The target is a bacterial RNA pyrophosphohydrolase, an enzyme that removes phosphates from the 5′ end of RNA. Its binding site is made largely of loops, with some strand and helix, and is met by a three-helix minibinder of 81 residues.

Target sequence: MSSPAQYFRAGVGAVVVNSRGLILALERADVPGAWQFPQGGLEASEEPLQAALREIAEETGVSENNLELMNSYPEPLVYELPENARSEKTGRGQVQYWFLFRFQGNDNAIDVKNGGEFRAWKWLPFDRLLNSVAEFRKPVYQRLAEQYRDYISDLRAADSNTDTTSGAA

Starting binder: GISWFLLQAILEVMYEVLGPRKIPLSEERLDELFDRLVAVAERYQKRIMEAKRAGDPERFEELMKEMKAEQKEVVEEFLKE

Here is the predicted structure of the unmutated complex.
């Protein structure tokens, strides 16, 4: 009898944050109410950063020119299948390479209907997204939240400090 | 082969059905089940990819739900074997 499966499939994901410290979330067309970050697989000979940029463009229409890479997560994040679902063909799970981008475009550049997979997009606080993701995604998304919490919080704080209305004089 | 997101859908179906499992499956049986779910996905792939390229999320949703319903039925029948 064979040993348990030991391989992982490679994937990528992107946390795209705007100047207000909100993250880009996409609603799955096939599972209404399920929201997620842009993400997908690696193609042959494709570097993880190239894959992340491709997935963002395909899923949201946002081109590389409207993004600034801020961070590569220091290690790939792991999603494991339950032991009873692991086999030679199904594998052990996924390893996902995550990237933090700052969005530098206008919101009207965002269009999820061209990709077909998503029915809607929103800028959300990260915590709101955590409450809306499928359970199997939560461990990875929680680690992303921990890693990027201070950066995103600083962006939100800076944004709220620009609310003085009398500064023109 | 099948697209990465269809592969993800297969694994999601397996997880939804097998996650609360009461009966363990050998790796050989899991591989056979996986092959059967891939065969279903292959019958849907052209239409799903066409809906995706056309930017038609309502058609994409309809096809994905139909495929997943068939896949779940395949898993349930497989477990009775």
């Amino acid at each position: 009898m064979s040993s348990p499966a030991q391989y992982f499939r490679a994937g990528v994901g992107a946390v795209v944050v705007n100047s207000r410290g909100l993250i880009l979330a996409l609603e799955r067309a096939d599972v209404p109410g399920a929201w997620q970050f842009p993400q997908g697989g690696l193609e042959a000979s494709e570097e993880p950063l190239q894959a992340a940029l491709r997935e963002i463009a395909e899923e949201t229409g946002v081109s590389e020119n409207n993004l600034e890479l801020m961070n590569s997560y220091p290690e790939p994040l792991v999603y494991e299948l339950p032991e009873n679902a692991r086999s030679e063909k199904t594998g052990r799970g996924q390893v996902q390479y995550w990237f933090l981008f700052r969005f530098q475009g206008n919101d009207n550049a965002i269009d999820v209907k061209n990709g077909g997979e998503f029915r809607a997009w929103k800028w959300l606080p990260f915590d709101r997204l955590l409450n809306s993701v499928a359970e199997f995604r939560k461990p990875v998304y929680q680690r992303l939240a921990e890693q990027y919490r201070d950066y995103i919080s600083d962006l939100r704080a800076a944004d709220s400090n620009t609310d003085t209305t009398s500064g023109a004089a | 082969g099948i697209s990465w997101f269809l592969l993800q859908a297969i694994l999601e179906v397996m997880y939804e059905v097998l996650g609360p499992r009461k009966i363990p499956l050998s790796e050989e049986r899991l591989d056979e089940l996986f092959d059967r779910l891939v065969a279903v996905a292959e019958r849907y792939q052209k239409r799903i990819m066409e809906a995706k390229r056309a930017g038609d999320p309502e058609r994409f949703e309809e096809l994905m739900k139909e495929m997943k319903a068939e896949q779940k039925e395949v898993v349930e029948e497989f477990l009775k074997e």

All structures and binding effects here come from computation rather than experiment. Each trial makes one or two substitutions in the incumbent, the best design so far, and is compared with it.

What does Trp4→Ser do in the binder's first helix?

It is predicted to weaken binding. Trp4 lies against target Gly40 and Gly41, and with serine the binder cannot be placed reliably. Glycines leave their backbone exposed, and a broad ring probably covers it as serine cannot.

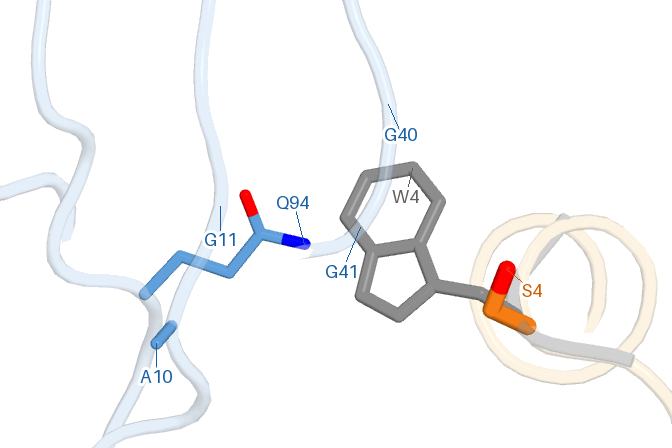
Trp4→Ser near target Gly40, Gly41 and Gln94, with the old side chain gray, the new one orange and target residues blue. In every panel, a dashed line is a polar contact in that particular model; the description keeps to bonds found in a majority of the models.

What if Trp4→Ser is combined with Asp35→Tyr in the second helix?

Predicted affinity falls sharply, and no dependable complex emerges. Besides the tryptophan, this variant gives up the salt bridge from Asp35 to target Lys89, which may be why it fares worse than Trp4→Ser alone.

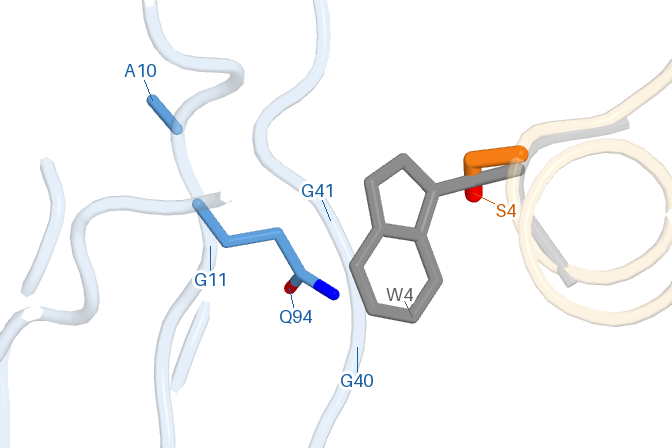
Trp4→Ser, overlaid on the incumbent's pose, near target Gly40, Gly41 and Gln94.

How does Glu61→Gly fare in the third helix?

It is predicted to strengthen binding greatly, and this variant becomes the incumbent. Glu61 touched target Ala29 and formed a salt bridge with Arg119, whereas glycine only grazes target Ala29 and Asp30. Elsewhere, binder Leu18 gains contact with target Ala85, and binder Lys65 with target Asp30. Losing a salt bridge does not explain a gain, but removing the side chain may let the binder settle better.

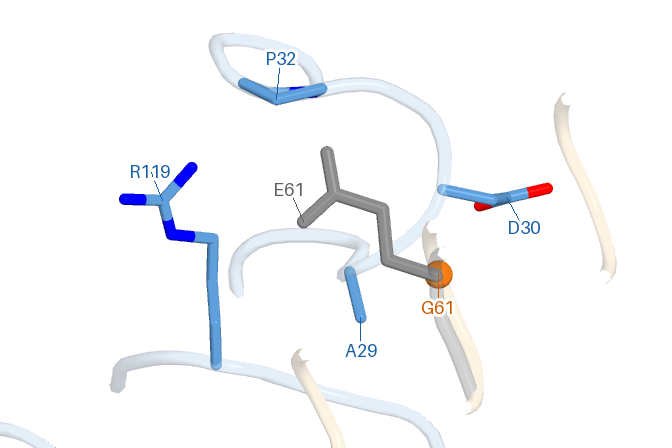
Glu61→Gly beside target Ala29, Asp30, Pro32 and Arg119.

What about Pro57→Val, earlier in that helix?

Predicted binding is essentially unchanged, so proline stays. Valine keeps the contacts with target Phe118 and Arg119 and adds Gly116, while binder Leu18 and Leu30 lose touch with target Ala85 and Asn84, respectively.

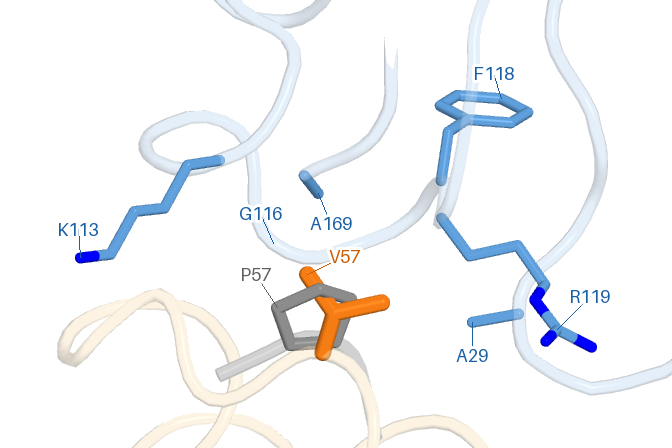
Pro57→Val near target Gly116, Phe118 and Arg119.

What happens with Leu11→Tyr and Glu12→Tyr together in the first helix?

The pair is predicted to be severely damaging, leaving the binder's placement uncertain. Leu11 only brushed target Arg9, Leu81 and Thr90, but Glu12 formed salt bridges with target Arg28 and Arg137 and rested against Phe136. Lost charge, added bulk or both could be responsible.

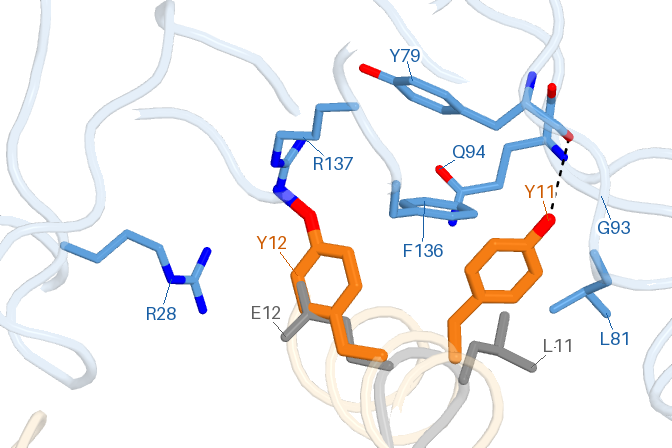
Leu11→Tyr and Glu12→Tyr among target Arg28, Leu81, Phe136 and Arg137.

And Phe5→Arg with Met14→Ser, in the same helix?

Predicted binding is much reduced, with no reliable bound arrangement. Phe5 lay against target Glu117, and Met14 against target Thr90. Arginine could in principle pair with that glutamate, but both substitutions trade nonpolar packing surface for polar groups, and their effects cannot be separated here.

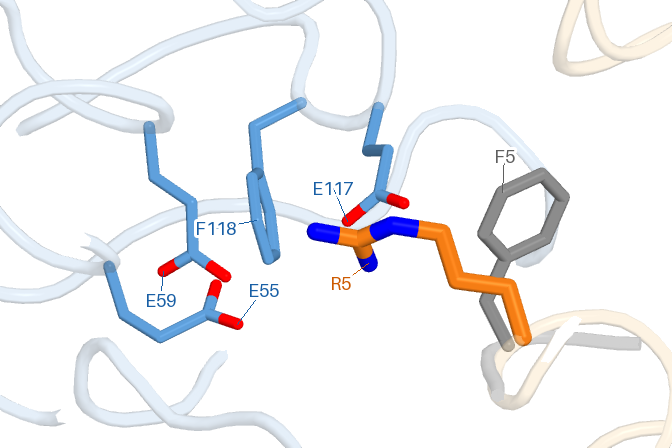
Phe5→Arg, overlaid on the incumbent's pose, near target Glu55, Glu59, Glu117 and Phe118.

How does the third helix take Pro57→Ile?

The substitution is predicted to be tolerated, without advantage, and is not kept. Isoleucine adds target Gly116 to proline's contacts with Phe118 and Arg119, and binder Lys52 also reaches that glycine. This extra packing seems to count for little.

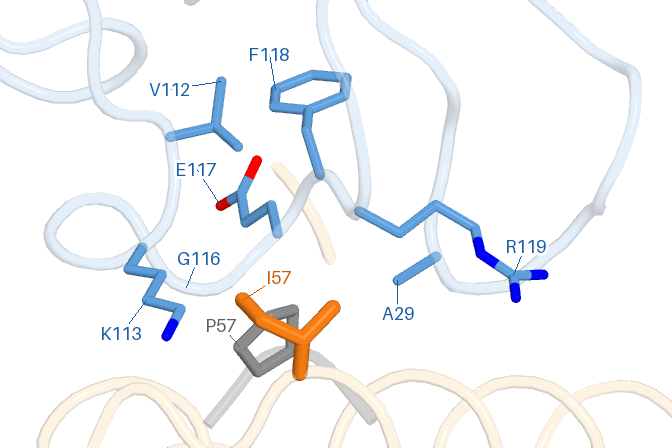
Pro57→Ile near target Gly116, Glu117, Phe118 and Arg119.

What comes of Leu30→Val in the binder's second helix?

Predicted affinity rises, and Val30 joins Gly61 in the incumbent. Leucine touched target Asn84, Ala85 and Ser87, and valine keeps the latter two. Meanwhile, binder Leu11, Met14 and Leu18 gain packing against target Leu81, Ala85 and Asn84, respectively. The shorter side chain may let the first helix sit closer to this target loop.

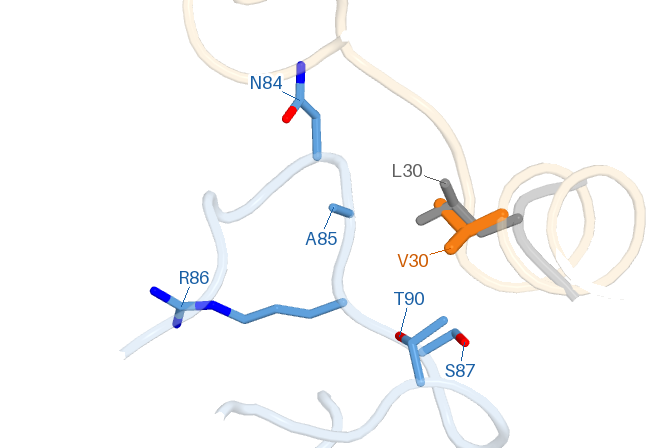
Leu30→Val beside target Asn84, Ala85, Arg86 and Ser87.

What is the effect of Glu12→Met in the first helix?

It is predicted to weaken binding greatly. Glutamate bridged target Arg28 and Arg137 and touched Phe136, whereas methionine finds no stable contact, and binder Met14 loses target Ala85. Pairing with the arginines appears to be worth far more than avoiding the like charge of nearby target Asp30.

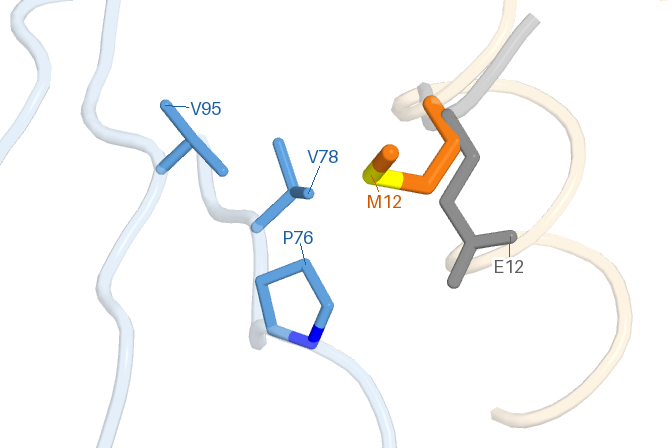
Glu12→Met, with the old binder overlaid on the new pose, near target Pro76, Val78 and Val95.

How does Asp35→Leu fare in the second helix?

Predicted affinity falls steeply, and the binder has no trustworthy placement. Asp35 both lay against target Lys89 and paired with its charge. Leucine can offer only packing, so the charge probably matters, as the earlier variant with tyrosine here also suggests.

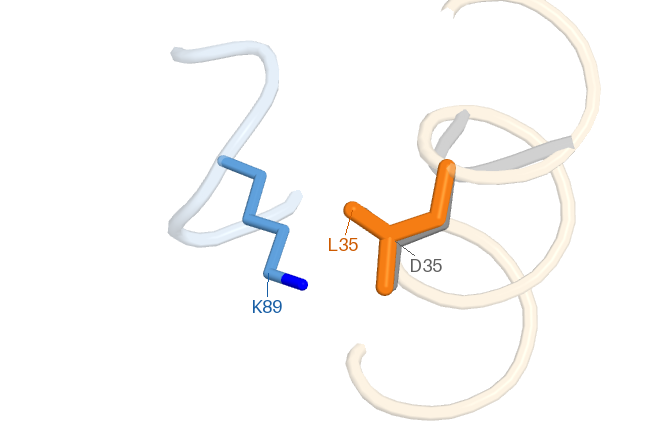
Asp35→Leu, overlaid on the incumbent's pose, beside target Lys89.

What does Lys68→Arg do in the third helix?

Predicted binding stays about the same, and lysine is retained. Arginine loses the salt bridge to target Asp30 and remains near the like charge of target Arg28. Binder Glu12 is no longer close to that aspartate, which may offset the loss.

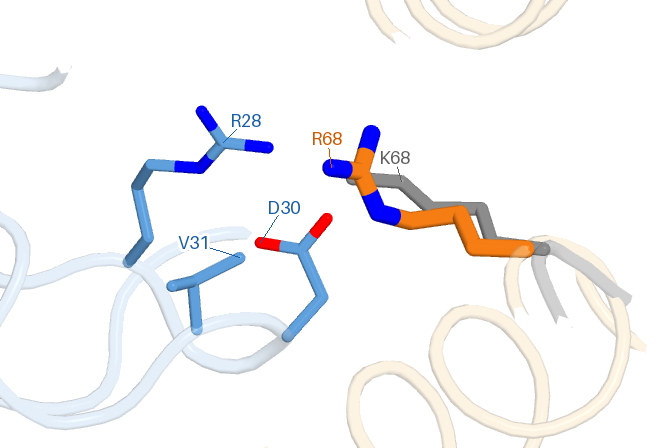
Lys68→Arg near target Arg28, Asp30 and Val31.

What if Tyr15→Ile in the first helix accompanies Lys65→Arg in the third?

Together they are predicted to be advantageous, and both enter the incumbent. Isoleucine keeps tyrosine's contacts with target Pro82 and Phe136 and adds Leu81, a nonpolar patch suited to a branched hydrocarbon. Arginine still rests on target Asp30 and adds a hydrogen bond to the backbone of target Ala29. Binder Lys52 also gains a salt bridge to target Glu117. Either substitution, or both, could supply the benefit.

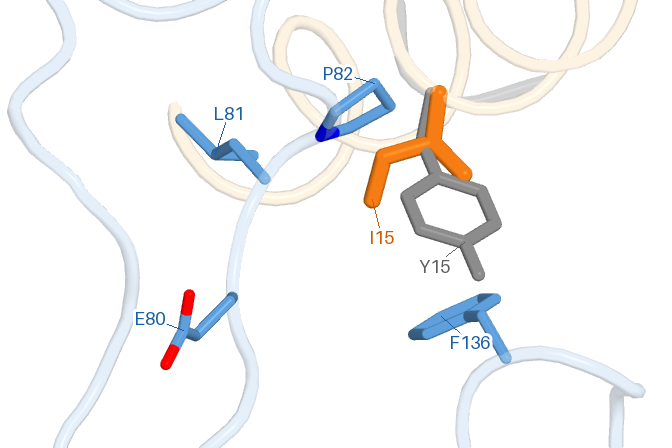
Tyr15→Ile beside target Leu81, Pro82 and Phe136.

How does Pro57→Val behave in this incumbent?

Predicted affinity again holds level, and proline remains. Proline now touches only target Arg119, while valine adds Gly116 and Phe118, and binder Lys52 gains contact with that glycine. More contact need not mean a better design.

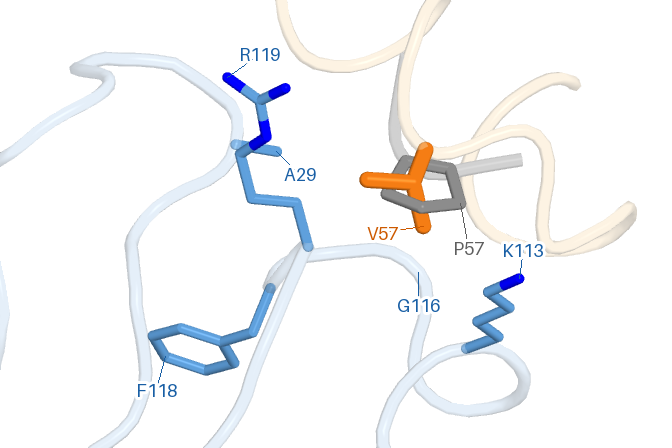
Pro57→Val near target Gly116, Phe118 and Arg119.

What about Phe5→Leu in the first helix?

It is predicted to be tolerated, but is not carried forward. Leucine only skims target Glu117, where the ring had rested, and binder Lys52 loses both its salt bridge to that residue and its hydrogen bond to the backbone of target Gly115. These contacts appear dispensable.

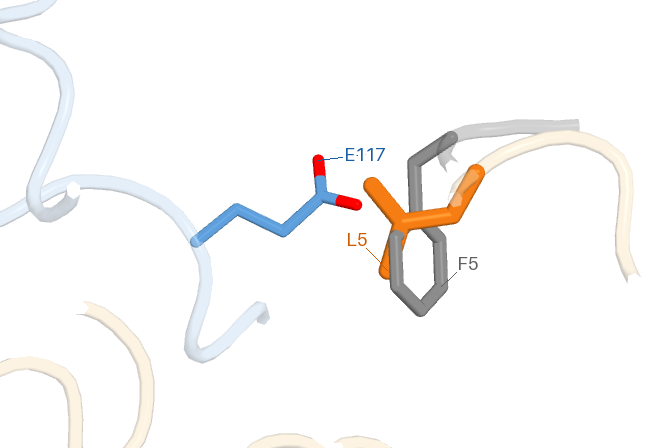
Phe5→Leu beside target Glu117.

What follows from Lys68→Tyr in the third helix?

Predicted binding is effectively unchanged, so the incumbent stands. Tyrosine replaces the salt bridge to target Asp30 with packing and a hydrogen bond, and also hydrogen-bonds to target Arg28. Binder Lys52 loses its backbone bond to target Gly115. The gains and losses plausibly cancel.

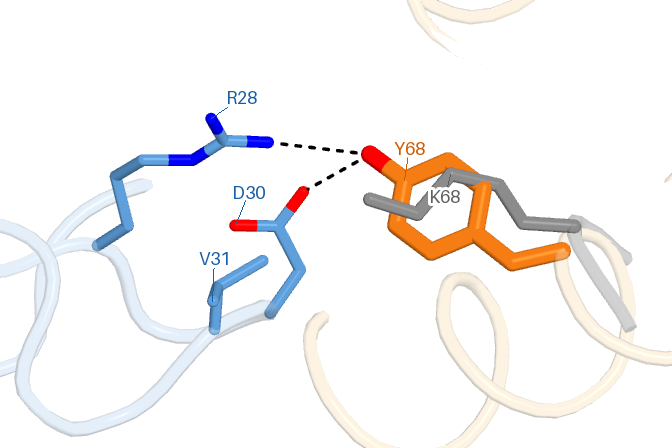
Lys68→Tyr near target Arg28, Asp30 and Val31.

And Pro57→Tyr, in the same helix?

It makes no appreciable difference to predicted affinity and is not adopted. Tyrosine reaches target Gly116 and Phe118 as well as Arg119, while binder Lys52 loses its salt bridge to target Glu117. As with valine and isoleucine, covering more of this stretch seems to offer little.

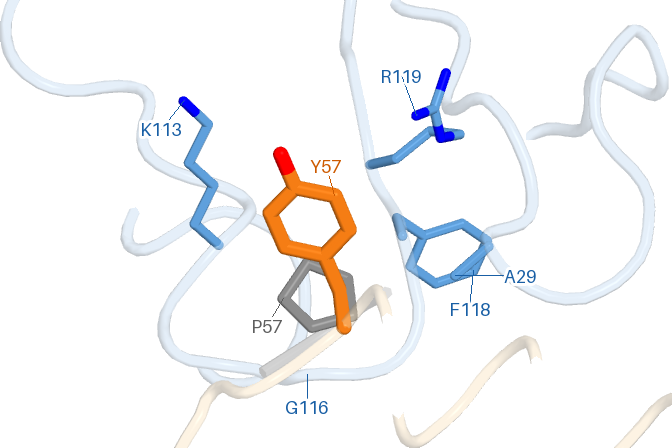
Pro57→Tyr near target Gly116, Phe118 and Arg119.

The best design overall carries Leu30→Val, Glu61→Gly and the pair Tyr15→Ile and Lys65→Arg. Its predicted binding is greatly improved over the start, and its interface is modelled with confidence.

Final binder: GISWFLLQAILEVMIEVLGPRKIPLSEERVDELFDRLVAVAERYQKRIMEAKRAGDPERFGELMREMKAEQKEVVEEFLKE

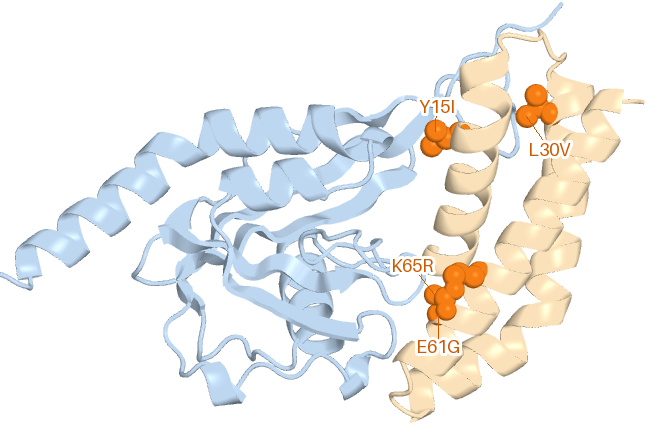
The final complex, with the target pale blue, the binder pale orange and side chains that differ from the start as orange spheres.

What, then, does this target want from a binder?

The predictions favor acidic side chains at binder position 12, facing target Arg28 and Arg137, and at position 35, facing target Lys89. They also favor a broad ring at position 4, where tryptophan covers target Gly40 and Gly41. They argue against replacing either acid with an uncharged side chain, shrinking that ring to serine, or making positions 5 and 14 polar together.

Along the target loop from Leu81 to Thr90, the preferred design uses nonpolar side chains at binder positions 11, 14, 15 and 18, with valine favored over leucine at 30. Glycine is strongly favored over glutamate at binder position 61, while Ile15 and Arg65 are supported only as a pair. Binder positions 57 and 68 accept varied side chains, and position 5 accepts leucine, with no predicted gain.